# A nanobody against deoxyhypusine hydroxylase

Target, deoxyhypusine hydroxylase: MVTEQEVDSIGQRLVDPLQPLQARFRALFTLRGLGGPSAIAWISRAFKDDSALLKHELAYCLGQMQDTRAIPVLVDVLRDTHQEPMVRHEAGEALGAIGNPEVLELLKQYSTDPVVEHVEIAVGLYN

Starting nanobody, numbered sequentially rather than by an antibody scheme: EVQLLESGGGEVQPGGSLRLSCAASGFTVEDYWMSWYRQAPGKQREWVSTINRLDNTYYAESVKGRFTISRDNAKNTLYLQMSSLRAEDTAVYYCATASLALLPDSPGYYDYWGQGTLVTVKP

Every structure and outcome here is a computed prediction, not an experimental measurement.

## Leucines in CDR3 and CDR2

The first mutant carries L102Q, and predicted binding goes down sharply. In the starting design, L102 of the binder's CDR3 lies against target E102 and L106, while its backbone hydrogen-bonds to target R79. With glutamine, no reliable binding pose emerges. Glutamine offers the same backbone, so the likely problem is a polar amide where leucine provided nonpolar packing.

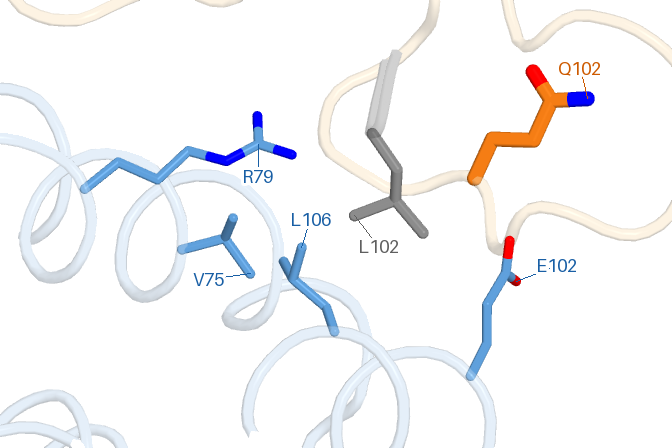
L102Q is overlaid on the parent's pose near target V75, R79, E102 and L106, with the old side chain gray, the new one orange and target residues blue. In every panel, a dashed line is a polar contact in that particular model; the text counts only contacts that most of the models share.

Introduced into the starting design, L54E is a large predicted setback. L54, in CDR2, rests against target D76 and V77, whereas the mutant cannot be placed with confidence. Glutamate probably gives up hydrophobic contact with the valine while bringing a negative charge up to the aspartate.

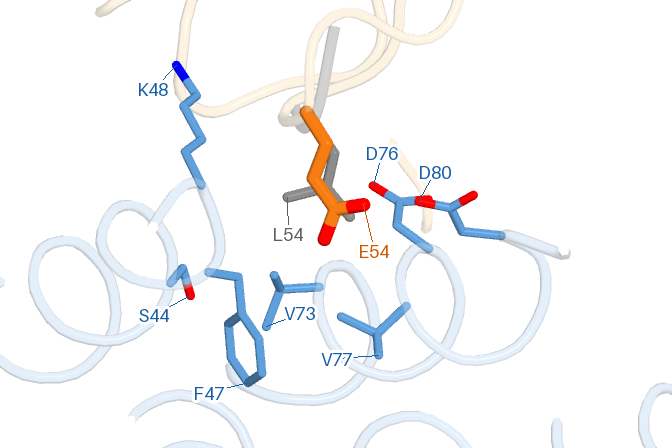
L54E is overlaid on the parent's pose among target residues including F47, D76 and V77.

R53L is predicted to make the nanobody a tighter binder. In CDR2, R53 forms a salt bridge with target D76, touches P72 and hydrogen-bonds to that proline's backbone. Leucine instead nestles against target P72 and V73 and uses its own backbone to hydrogen-bond to D76.

The pose also shifts. Binder D55 gains a salt bridge with target K48, while binder L100 loses contact with target V75 and binder A101 loses its backbone hydrogen bond to target R79. The benefit may come from the nonpolar fit, the rearrangement or both. This mutant becomes the parent sequence, on which further changes are built.

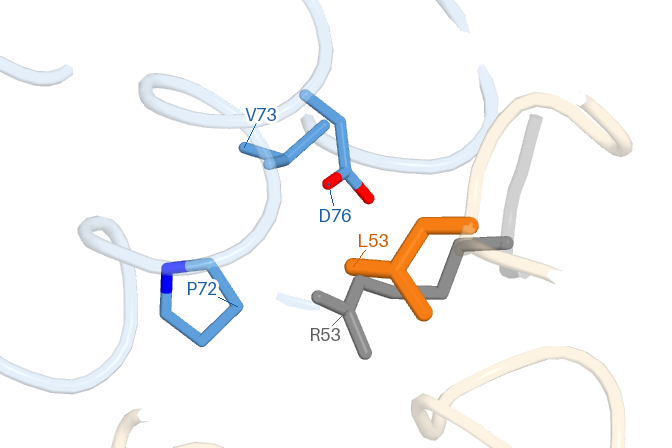
R53L is shown with target P72, V73 and D76.

## Side chains in CDR3 and CDR1

With L103E, the binder is predicted to grip the target better. L103, in CDR3, touches target V103 and L106, yet the glutamate has no lasting partner on the target. The contacts do not explain the gain. L103E joins R53L in the parent sequence.

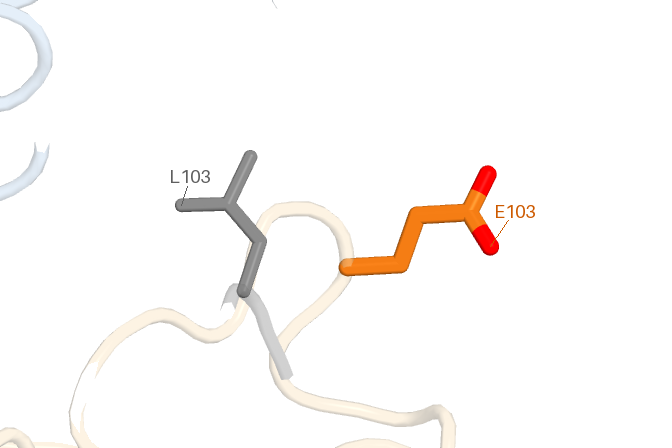
L103E is shown with the old binder overlaid on the new pose and no target residue close enough to draw.

For W33Y, predicted binding drops steeply. W33, in CDR1, both leans on target D76 and hydrogen-bonds to it, and the mutant has no dependable pose. Tyrosine is also an aromatic hydrogen-bond donor, but its smaller ring may give too little support in this parent sequence, which keeps W33.

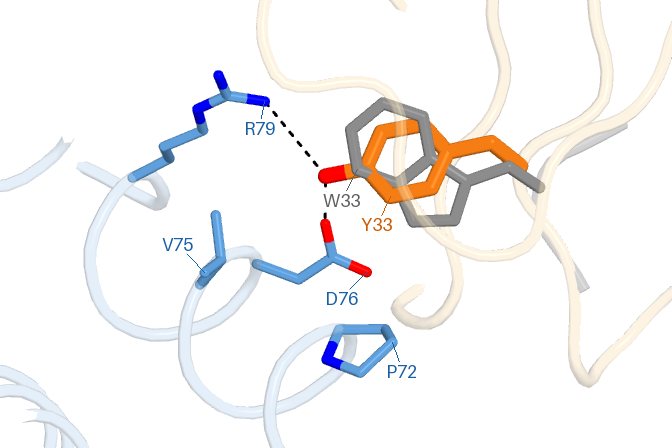
W33Y is shown with target P72, V75, D76 and R79.

Introduced together, D31N/L102F are a setback for predicted binding. In CDR1, the salt bridge from D31 to target R45 becomes a hydrogen bond from asparagine. In CDR3, F102 keeps leucine's contacts with target V75, E102 and R79 and adds I71 and V103. Binder E103 also gains a salt bridge with target R79.

Added contacts therefore need not mean a better design. The lost charge pair or the bulkier ring could be responsible, and neither change is kept.

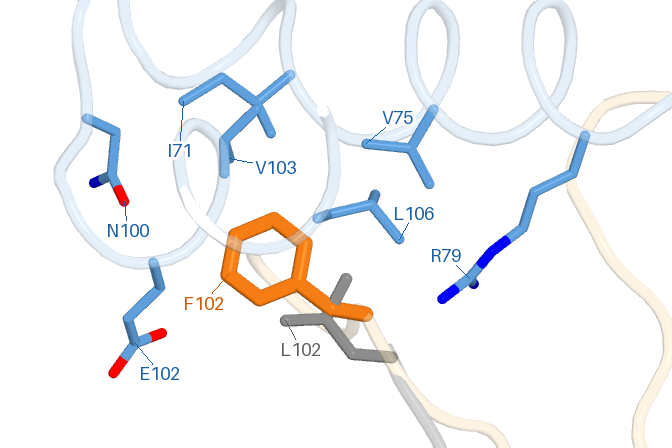
L102F is shown among target residues including I71, V75, R79, E102 and V103.

## CDR2 and its neighboring loops

L54Y is expected to make a much looser binder than the parent sequence. Leucine fits against target D76 and V77, but the tyrosine mutant finds no convincing position. The site may lack room for a long, rigid ring with a polar tip.

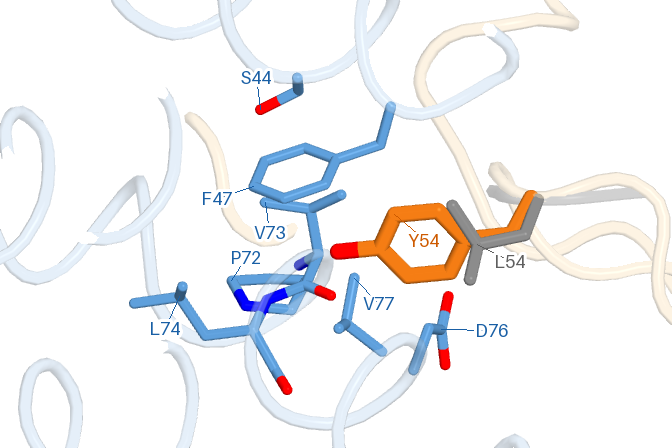
L54Y is overlaid on the parent's pose near target F47, V73, D76 and V77.

With W33Y/D105Y, the modelled grip is far worse. W33 contacts target D76, while D105 in CDR3 has no persistent contact, and the mutant's pose is uncertain. W33Y alone already does about as badly, so we learn only that D105Y does not rescue it.

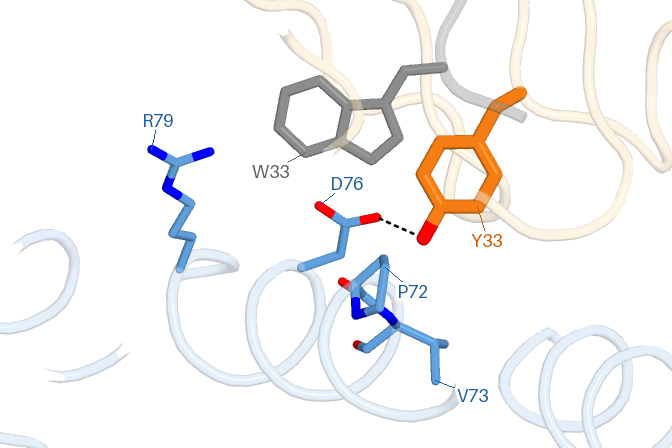
W33Y is shown with target P72, V73, D76 and R79.

For L54I/N56S, predicted binding falls a long way. In the parent's CDR2, L54 meets target D76 and V77 and N56 hydrogen-bonds to target D80. The mutant yields no trustworthy pose. Isoleucine branches closer to the backbone than leucine, and serine has less reach than asparagine, so either seemingly mild change could spoil the fit.

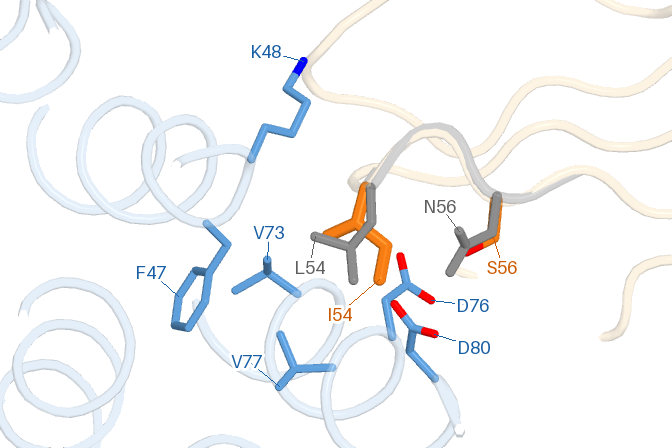
L54I/N56S is overlaid on the parent's pose near target D76, V77 and D80.

Introduced into the parent sequence, D55L is a major setback for computed binding. It removes the CDR2 carboxylate that has paired with target K48 since R53L, and the binder no longer settles into a clear pose. That salt bridge probably matters, since leucine is similar in shape to aspartate but cannot complement a positive charge.

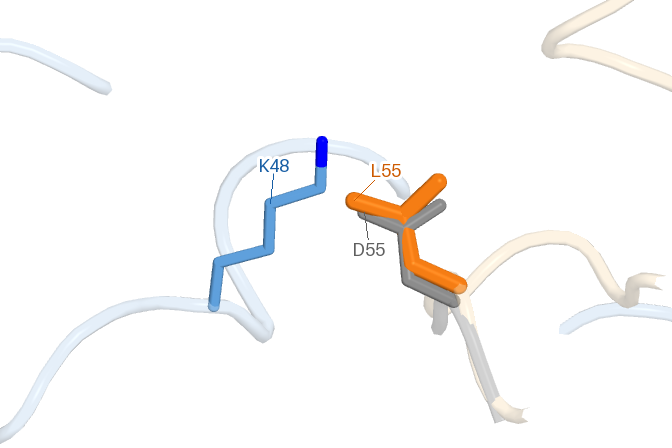
D55L is shown with target K48.

L53D is predicted to loosen binding greatly. L53 covers target P72 and V73, with its backbone bonded to D76, and the mutant cannot be positioned reliably. Aspartate plausibly suits this spot poorly because it puts a charge against nonpolar side chains and close to another acid.

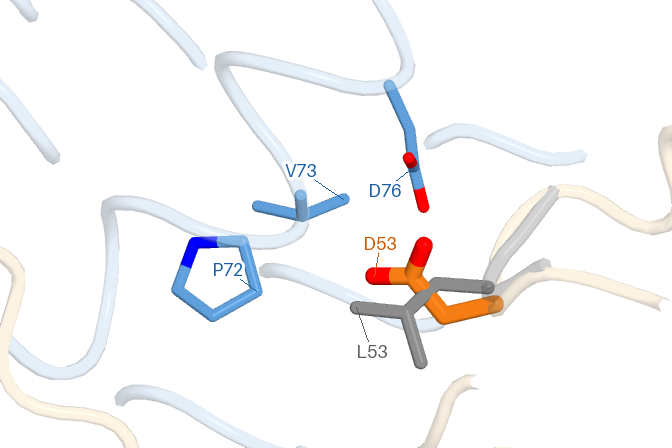
L53D is overlaid on the parent's pose beside target P72, V73 and D76.

With L54Q/L102K, the binder is expected to hold the target far less well. L54 lies against target D76 and V77, and L102 against target V75 and E102. Making both polar leaves no credible pose. Their effects cannot be separated here, though the outcome agrees with the earlier polar changes at each position.

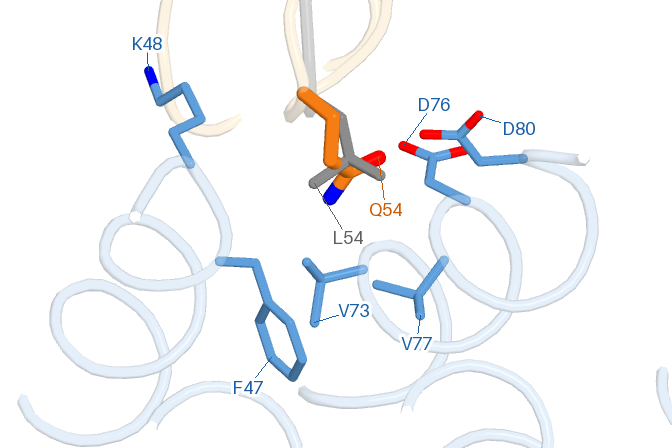
L54Q is overlaid on the parent's pose near target F47, V73, D76 and V77.

For L53N/Y109F, computed binding goes down sharply. L53 sits on target P72 and V73, whereas Y109 in CDR3 only grazes target E102. The mutant's placement is unresolved. Losing leucine's nonpolar surface is the likelier cause, given L53D, but Y109F is not tested alone.

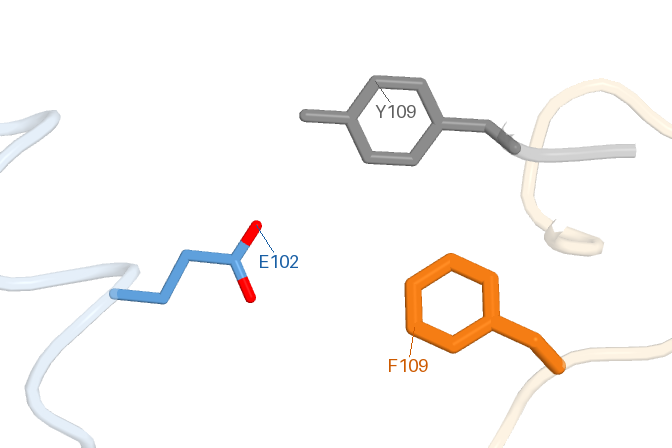
Y109F is overlaid on the parent's pose beside target E102.

Introduced as a pair, E30Y/N52K are a severe predicted setback. E30 in CDR1 forms salt bridges with target R45 and K48, and N52 in CDR2 touches and hydrogen-bonds to target D76. No well-defined pose remains. Tyrosine removes a complementary charge, while lysine may be too long for its site despite the nearby acid. The parent sequence still carries only R53L/L103E.

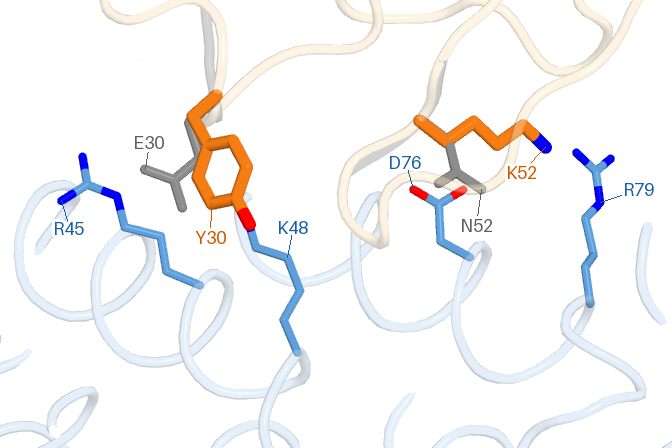
E30Y/N52K is overlaid on the parent's pose with target R45, K48, D76 and R79.

## Along the target helix from I71 to R79

W33Y/L100F is predicted to make a tighter binder than the parent sequence. Y33 reproduces tryptophan's packing and hydrogen bond with target D76. In CDR3, where L100 reaches only target P72, F100 spreads across I71, P72 and V75.

Because W33Y alone does so poorly on the same parent, L100F is what makes the difference, perhaps by anchoring the binder on this nonpolar patch. L100F is not tested alone, so we cannot say whether tyrosine now helps or is merely tolerated. Both changes enter the parent sequence.

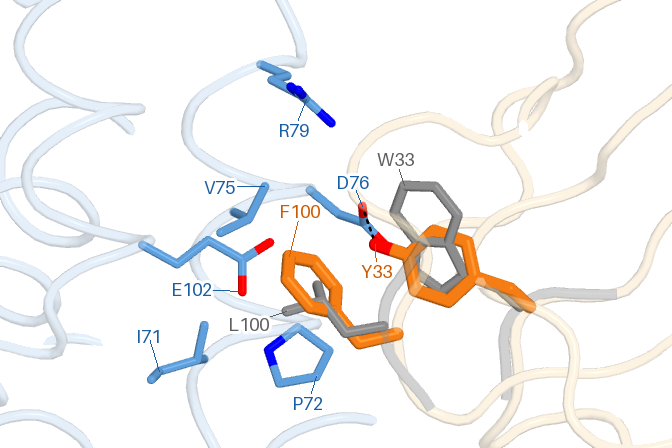
W33Y/L100F is shown with target I71, P72, V75, D76, R79 and E102.

With N52S/L102M, the predicted grip is much weaker. S52 hydrogen-bonds to target D76, against which N52 had rested. M102 only brushes target P72 and E102, giving up leucine's packing against R79 and L106 and its backbone hydrogen bond to R79.

The binder also moves. Its N56 and Y58 gain hydrogen bonds to target D76, and its L54 trades target V77 for F47. Binder E30 stops packing against target R45, and binder L53 loses its backbone bond to D76. Either change could drive this rearrangement, and neither is kept.

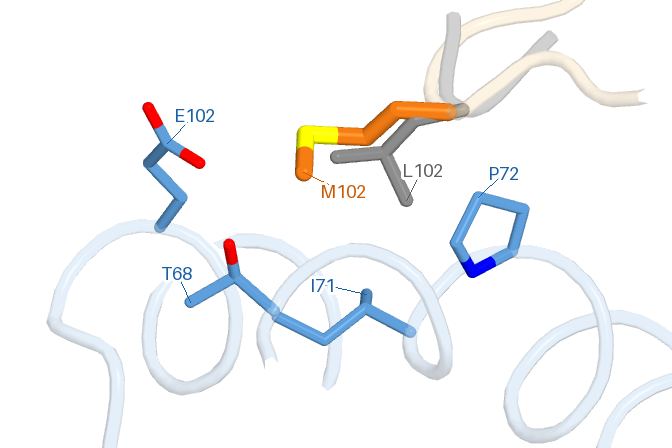
L102M is shown with the old binder overlaid on the new pose, near target T68, I71, P72 and E102.

## The whole interface

The best design carries W33Y/R53L/L100F/L103E and is predicted to bind far better than the starting nanobody, with a confidently modelled interface.

Its sequence is: EVQLLESGGGEVQPGGSLRLSCAASGFTVEDYYMSWYRQAPGKQREWVSTINLLDNTYYAESVKGRFTISRDNAKNTLYLQMSSLRAEDTAVYYCATASFALEPDSPGYYDYWGQGTLVTVKP

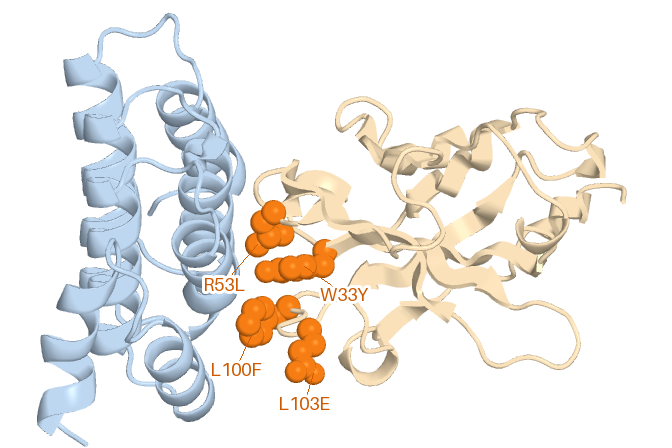
The whole final complex is shown with the target pale blue, the binder pale orange and side chains that differ from the start as orange spheres.

The predictions favor a binder that covers the target's I71 to V77 stretch with well-fitted nonpolar side chains: leucine at binder positions 53 and 54, and phenylalanine at 100. They also favor leucine at 102, beside target R79 and L106. Target D76 is met by binder N52 and an aromatic hydrogen-bond donor at 33, where tyrosine is favored only alongside F100.

Around this core, the favored design places acidic binder residues E30, D31 and D55 opposite the target's R45 and K48, and binder N56 opposite target D80. Of these, only D55 is tested on its own. Glutamate is preferred to leucine at binder position 103, for reasons the contacts leave open.

The predictions argue against polar or charged replacements for binder leucines 53, 54 and 102, against a bulky ring at 54, and against removing the acids that face the target's basic patch.